# Mutating an antibody Fv against a coral macrophage stimulating 1 receptor

The target is macrophage stimulating 1 receptor (C-met-tyrosine kinase), a, from Scleractinia.

Target sequence, possibly a single domain: MTGAMKYSTKSDVWSFGIVLFEICTIGAEPYPGISPYKLPSVLLKGYRIPKPEYFKDELYDIMLKCWETEPENRPSFDSLCTSIRGLNMRSNQNYVNIQDCLEAYESESNA

Starting Fv, with heavy (HC) and light (LC) chains each numbered sequentially: VH: QVQLQQSGPGLVKPSGTLSLTCAVSGAVIDAIYTYSWVRQSPGRGLEWIGGINLERGPKYSPSLKSRVTMSVDQPKNQFSLHLTSVTAADTAVYYCARHGRDFAYWGQGTLVTVSS VL: DIQLTQSPSSLSVSVGDRVTITCRASQAISGYLAWYQQKPGKAPKLLLYAASNLQSGVPSRFSGSGSGTDFTLTISSLQPEDFATYYCQHTNGYYFFGGGTKVEIK

A model of the two together, with the target as the first chain:
């Protein structure tokens, strides 16, 4: 896989982070009250979805890494898999649903 | 609960090598986080020395790059700092830290004195 | 290299005072700024991340604002446990810290 493939995979990592947030919040809107026209500038200034109080710190840290401004700073799907599997050892039902989603993304990435 | 426990000698001779180790408990060292060393001297504030990420490798402060190496011992769940050719200017409290974006987890600190 | 300049370097205040500390970056940073509190003999403690987001367990009297190059930490009504040194940090690149602001009892 070349550098162009790596950048494509890293764009998918951002989207995975958004999907992860939606799964773990049971469908909450990621950036409520921010218009689509303003969102890019807000993101460039570094604003990100705040941590919901009920999230574990490690889950939120994974999401924040998926949303790094620079794609090269975002984790690989292999790293995401390893970290998420570690979270799922804590027997959380939402983490089981996350594992199923991650395996779908991992399969696409490796194909 | 994630905890970082530092170890290593508190006294190093000039021109020697400063070596510190940070043991991580409550979590496995992974590629999501960066595992860093930060130092602080009485006349200076906090100074990031460098950090290591399992996927992206080490990154070192430009001012220290020529003298610093970092490593991870995955079986022991530890990461380490080596700073060579030390002088009195390297006397400081050294902290290890684990961070994603922000430094939320810190070791207890180790005062390292460079003295004959 | 990003340089962070904190002001003031120290201040003497009383319990109940409103405290404002500034951090100026040498070039624009994309909200990758954190604030830490440090008490003598202890490691720094994260207060705010992404310039304005309050870390879990941090009292609501702490707030942050700013973007681009100019950032502010505010303590709305200083409490006895808030006497400490405060640091800003660029949370990207080489993770440079500001020089610190010591908040002392008057």
């Amino acid at each position: 896989m070349t550098g162009a493939m790596k950048y494509s995979t890293k764009s998918d990592v951002w989207s995975f982070g958004i999907v992860l947030f939606e799964i773990c919040t049971i469908g909450a809107e990621p950036y409520p009250g921010i218009s689509p026209y303003k969102l890019p500038s807000v993101l460039l200034k570094g604003y990100r979805i705040p941590k919901p109080e009920y999230f574990k710190d490690e889950l939120y840290d994974i999401m924040l890494k998926c949303w790094e401004t620079e794609p090269e700073n975002r984790p690989s799907f292999d790293s995401l898999c390893t970290s998420i599997r570690g979270l799922n050892m804590r027997s959380n039902q939402n983490y089981v649903n996350i594992q199923d989603c991650l395996e779908a993304y991992e399969s696409e990435s490796n194909a | 609960q994630v905890q970082l426990q530092q170890s290593g000698p508190g006294l190093v001779k000039p021109s020697g090598t400063l070596s510190l180790t940070c043991a991580v408990s409550g979590a496995v060292i992974d590629a999501i986080y960066t595992y860093s060393w930060v130092r602080q001297s009485p006349g200076r504030g906090l100074e990031w020395i460098g950090g290591i990420n399992l996927e992206r490798g080490p990154k070192y402060s430009p001012s220290l790059k020529s003298r610093v190496t970092m490593s991870v011992d995955q079986p022991k769940n530890q990461f380490s700092l080596h700073l060579t050719s030390v002088t009195a200017a390297d006397t400081a409290v050294y902290y290890c830290a684990r961070h994603g974006r922000d430094f939320a987890y810190w070791g207890q600190g180790t005062l390292v004195t460079v003295s004959s | 290299d990003i340089q962070l300049t904190q002001s003031p370097s120290s201040l003497s205040v009383s319990v109940g005072d409103r405290v404002t500390i500034t951090c100026r970056a040498s070039q624009a940073i994309s909200g990758y700024l954190a604030w830490y509190q440090q008490k003598p003999g202890k490691a720094p403690k994260l207060l705010l991340y992404a310039a304005s987001n309050l870390q879990s367990g941090v009292p609501s009297r702490f707030s942050g604002s700013g973007s681009g190059t100019d950032f502010t930490l505010t303590i709305s009504s200083l409490q006895p446990e808030d006497f400490a040194t405060y640091y800003c940090q660029h949370t990207n690149g080489y993770y440079f810290f500001g020089g610190g602001t010591k908040v002392e009892i008057k």

All structures and binding outcomes here are computed predictions, and none has been checked by experiment.

## HC A31G, HC R101Y and LC Y49F

With HC A31G, HC R101Y and LC Y49F, predicted binding is greatly reduced, so the starting Fv remains the current lead. Originally, HC A31 grazes target S79, HC R101 sits near the similarly charged target R48, and LC Y49 rests against target Y60. The model cannot place the mutant reliably, and no single mutation can be blamed.

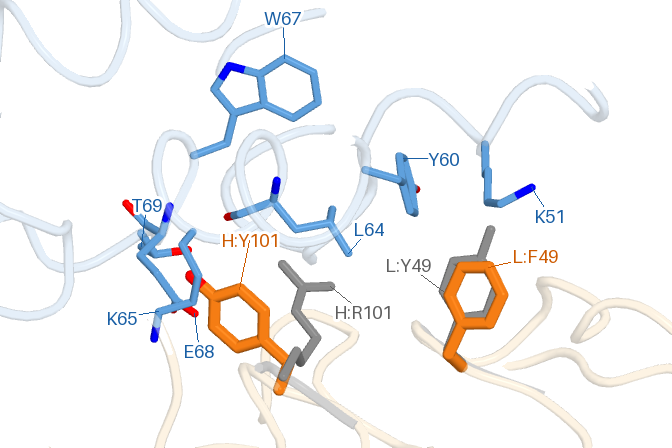
HC R101Y and LC Y49F overlaid on the earlier pose near target Y60, L64 and E68, with old side chains gray, new ones orange and target residues blue. The close-ups each come from a single predicted structure, whose polar contacts are dashed; the discussion ignores those that don't recur across predictions.

## HC A27N, HC D30S and LC G31N

The design combining HC A27N, HC D30S and LC G31N is predicted to bind better and becomes the current lead. In CDR-H1, HC N27 packs against and hydrogen bonds to target E58, where alanine had no steady contact. HC S30 keeps aspartate's bond to target S83. In CDR-L1, LC N31 trades glycine's backbone bond with target K45 for bonds to target T69 and the L44 backbone, while lying against K45 and G46.

The pose also shifts, giving HC R98 a salt bridge with target D61. The asparagines plausibly help by reaching surface that smaller residues miss, but the credit belongs to the set.

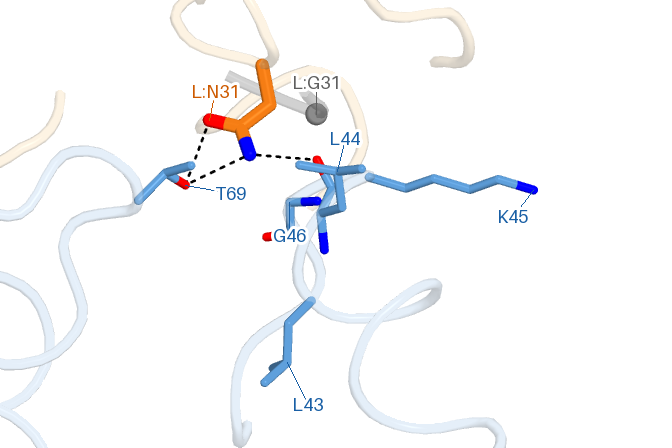
LC G31N beside target L44, K45, G46 and T69.

## HC Y33W

HC Y33W makes the modelled interaction much weaker and is dropped. This CDR-H1 tyrosine both packs against target D61 and hydrogen bonds to it. Tryptophan touches target D61, I62 and K65 but makes no such bond, and the shifted pose loses bonds from HC S30, E55 and Y105. The site probably suits a ring of tyrosine's size, tipped with a hydroxyl.

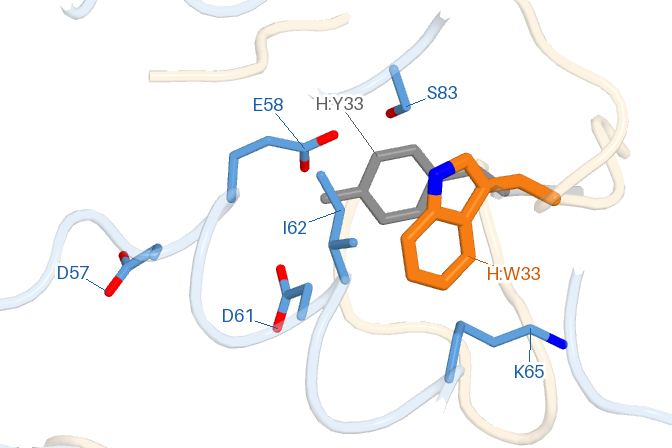
HC Y33W among target E58, D61, I62 and K65.

## LC N92D

Predicted binding is reduced by LC N92D, so asparagine stays. From CDR-L3, LC N92 hydrogen bonds to target N73, whereas aspartate finds no steady partner. LC N31 loses hydrogen bonds too. Aspartate has a similar shape but lacks the amide's donor group, and its charge may be unwelcome near target E70.

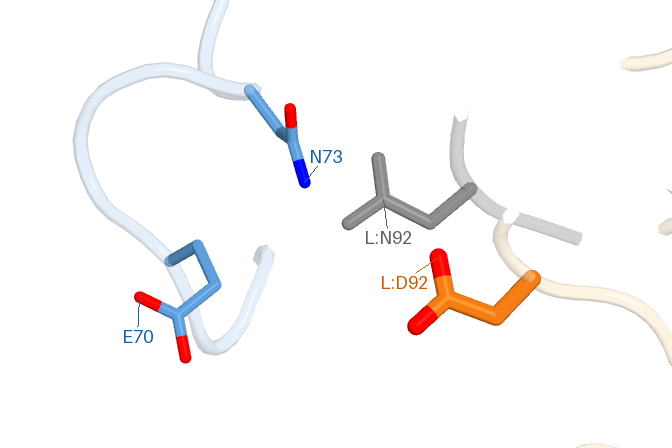
LC N92D with target E70 and N73.

## HC R98H, LC Y32Q and LC N53H

An Fv carrying HC R98H, LC Y32Q and LC N53H is far less likely to bind, by the model, and is set aside. In the current lead, HC R98 forms salt bridges with target E58 and D61. LC Y32 engages target E68 to E70 and N73, and LC N53 bonds to the backbone of target G46 and R48. No trustworthy pose emerges for the mutant, so disruption of any of these could be responsible.

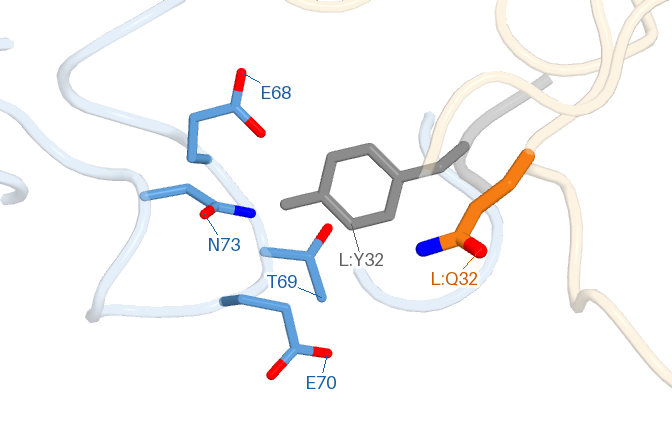
LC Y32Q with target E68, T69, E70 and N73.

## HC Y105R

The modelled interaction gets stronger with HC Y105R, which joins the current lead. Tyrosine's hydrogen bond from CDR-H3 to target D57 becomes a salt bridge. A positive side chain appears to suit this acidic end of the target helix better than a neutral hydroxyl does.

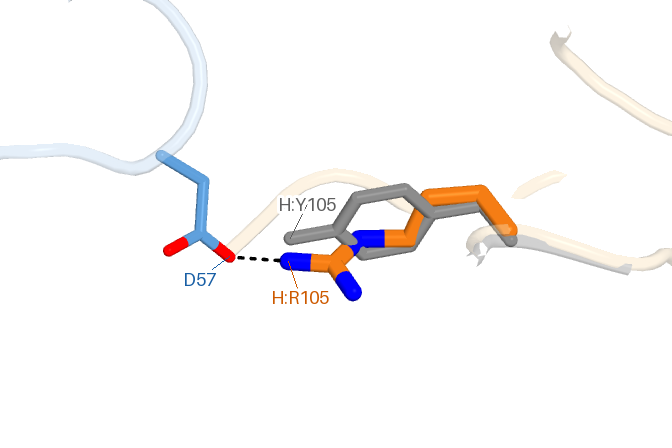
HC Y105R and target D57.

## LC Y95R

LC Y95R leaves predicted binding essentially unchanged and is not kept. Neither residue makes steady contact with the target from this CDR-L3 position, so the added charge has no evident partner. Elsewhere, the bond from HC S30 to target S83 disappears at little apparent cost.

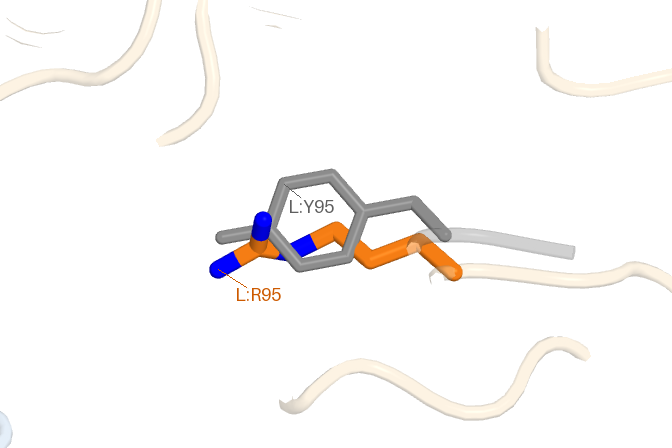
LC Y95R, with no target residue close enough to draw.

## HC D102G

Predicted binding is improved by HC D102G, and this design takes over as the current lead. Neither aspartate nor glycine steadily touches the target, but their CDR-H3 neighbor changes partners. HC R101 leaves target R48 and its salt bridge with E68, pairing with target D57 and lying against Y60. Meanwhile, HC R98 gives up its bridge to target D61.

The benefit therefore seems indirect. Glycine may let the loop bend differently, and removing a negative charge may help near an acidic surface.

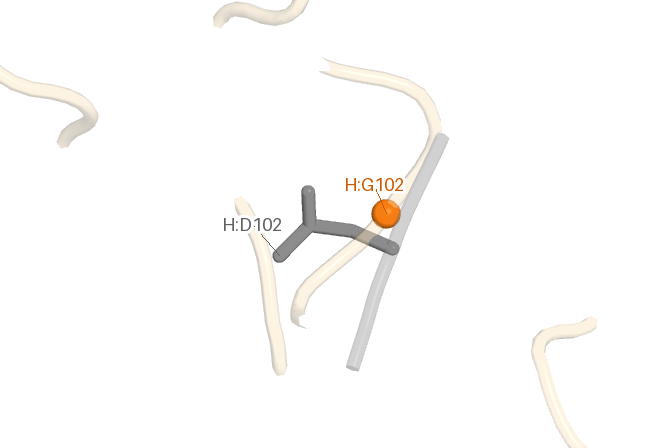
HC D102G, with no target residue within drawing range.

## LC S30N

With LC S30N, the Fv is predicted to bind about as well as before, and the current lead stands. Serine only brushes target L44 and T69 from CDR-L1, while asparagine hydrogen bonds to target E70. The new bond may merely repay the cost of displacing water from both partners.

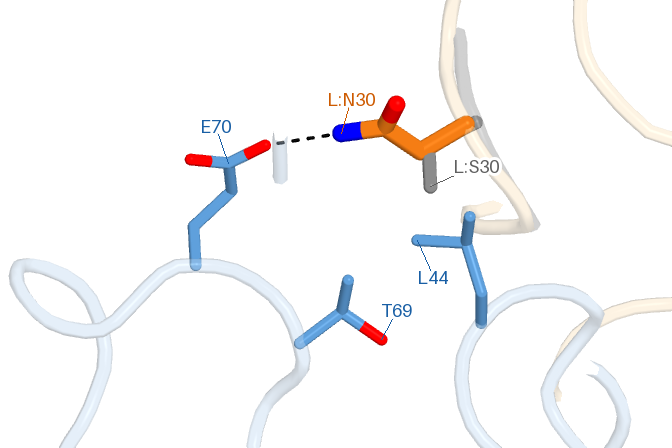
LC S30N near target L44, T69 and E70.

## HC S30Y

The modelled interaction holds roughly steady with HC S30Y, which is not adopted. Tyrosine replaces serine's bond to target S83 with packing against target E58, S83, G86 and L87, plus a bond to the G86 backbone. Losses elsewhere, including hydrogen bonds from HC E55 and HC R101, may offset the larger footprint.

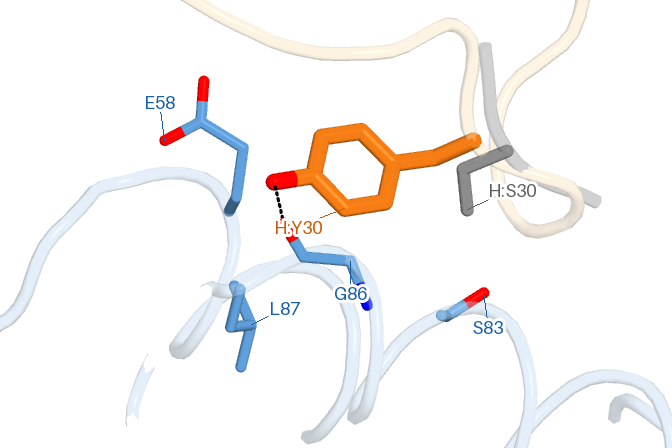
HC S30Y with target E58, S83, G86 and L87.

## LC N31P

LC N31P makes little difference to predicted binding, so the current lead keeps asparagine. Proline loses the hydrogen bonds to target L44 and T69 but packs against target K45, G46 and T69. Covering this patch may matter more than bonding to it, or proline's rigidity may compensate.

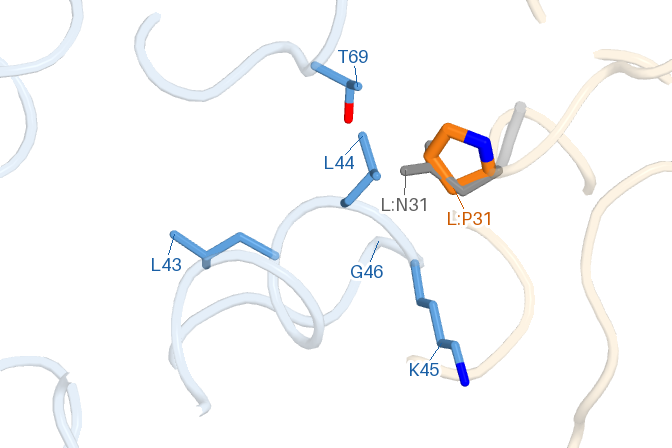
LC N31P beside target L44, K45, G46 and T69.

## HC S30A, LC Y32L and LC A51H

Together, HC S30A, LC Y32L and LC A51H sharply reduce predicted binding, and none is carried forward. HC A30 loses the bond to target S83, and LC H51 loses alanine's faint contact with target K45. LC L32 only skims target E68, where tyrosine bonded to target E68, N73 and the backbone of T69 and E70. That lost network is the likeliest cause, although this design does not isolate it.

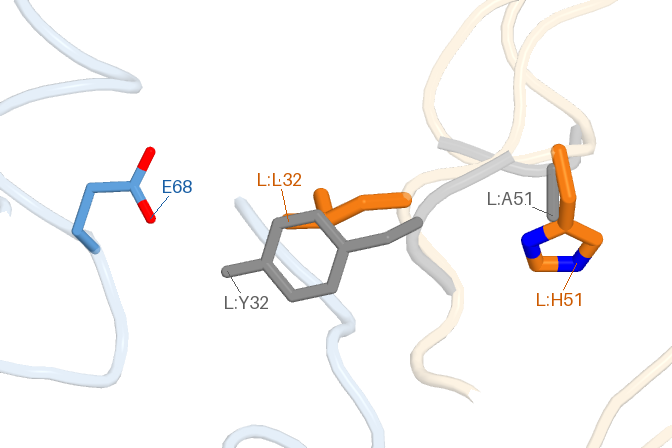
LC Y32L and LC A51H with target E68, the old binder overlaid on the new pose.

## HC R56D, LC Y32H and LC N92P

The design with HC R56D, LC Y32H and LC N92P is predicted to bind far worse and is discarded. None of the new residues holds a steady target contact. Gone are HC R56's bond to the target E72 backbone, LC Y32's network and LC N92's bond to target N73, and LC N31 loses contacts as well. All three positions face the same stretch of the target, so their effects may compound.

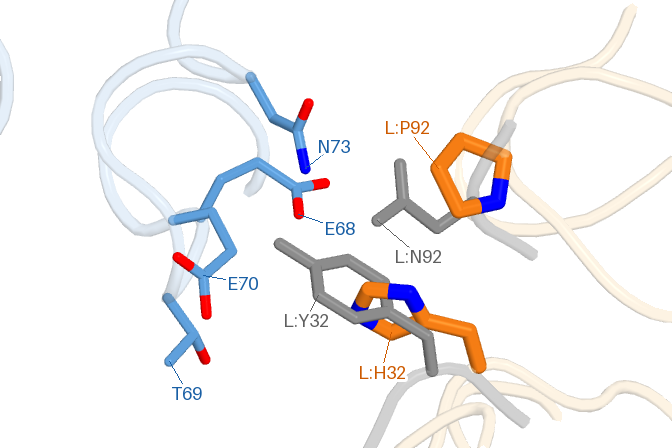
LC Y32H and LC N92P with target E68, T69, E70 and N73.

## HC Y33D, HC R56Y and HC R98Y

By the model, HC Y33D, HC R56Y and HC R98Y make binding far less likely, leaving the current lead in place. Beforehand, HC Y33 engages target E58 and D61, HC R56 bonds to target E72, and HC R98 pairs with target E58. The mutant's placement is too uncertain to read contacts from, but adding an acid while removing two arginines plausibly clashes with this negative surface.

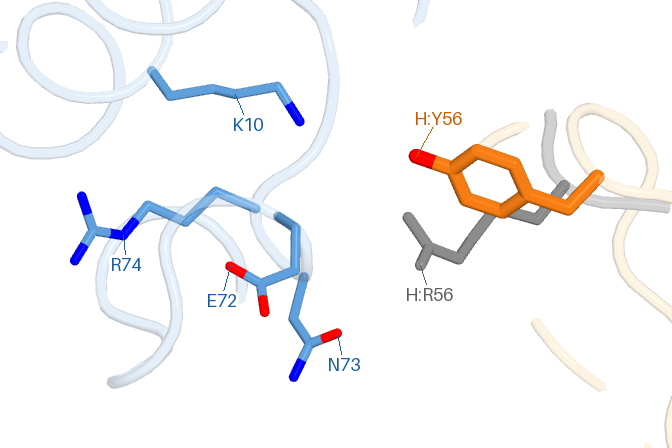
HC R56Y near target K10, E72, N73 and R74.

## HC S30M

Predicted binding is about the same with HC S30M, so serine stays. Methionine exchanges the hydrogen bond to target S83 for packing against target E58, I62 and S83. As with tyrosine, packing seems able to stand in for that bond without bettering it.

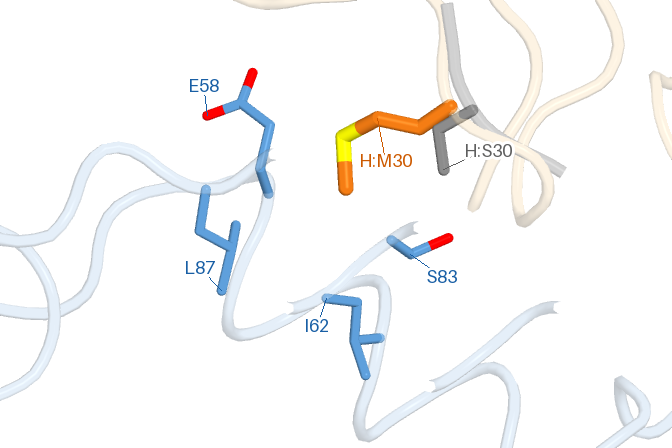
HC S30M with target E58, I62, S83 and L87.

## The final design

The best design carries HC A27N, D30S, D102G and Y105R, plus LC G31N. It is predicted to bind far better than the starting Fv, with a confidently modelled interface.

Final sequence: VH: QVQLQQSGPGLVKPSGTLSLTCAVSGNVISAIYTYSWVRQSPGRGLEWIGGINLERGPKYSPSLKSRVTMSVDQPKNQFSLHLTSVTAADTAVYYCARHGRGFARWGQGTLVTVSS VL: DIQLTQSPSSLSVSVGDRVTITCRASQAISNYLAWYQQKPGKAPKLLLYAASNLQSGVPSRFSGSGSGTDFTLTISSLQPEDFATYYCQHTNGYYFFGGGTKVEIK

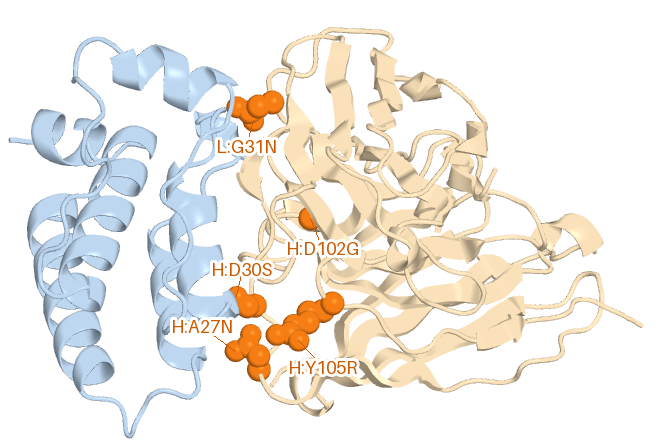
The whole final complex, with the target pale blue, the binder pale orange and side chains that differ from the start as orange spheres.

## What this target wants from a binder

The predictions favor positive side chains facing the target's acidic D57, E58 and D61. Arginines at HC 98, 101 and 105 supply them, with the cleanest evidence at HC 105. Glycine is preferred to aspartate at HC 102, and tyrosine to tryptophan at HC 33, where it bonds to target D61.

Along target E68 to N73, they favor hydrogen bond donors: LC Y32, LC N92 and HC R56, though only LC N92 is tested alone. Around target G46, LC N53 bonds to the backbone, and LC 31 packs with either asparagine or proline. HC 30 is also permissive, accepting serine, tyrosine or methionine.

The predictions argue against aspartate at LC 92, tryptophan at HC 33, and combinations that replace LC Y32 or remove the interface arginines. Extra contacts at HC 30 or LC 30 bring no clear predicted gain.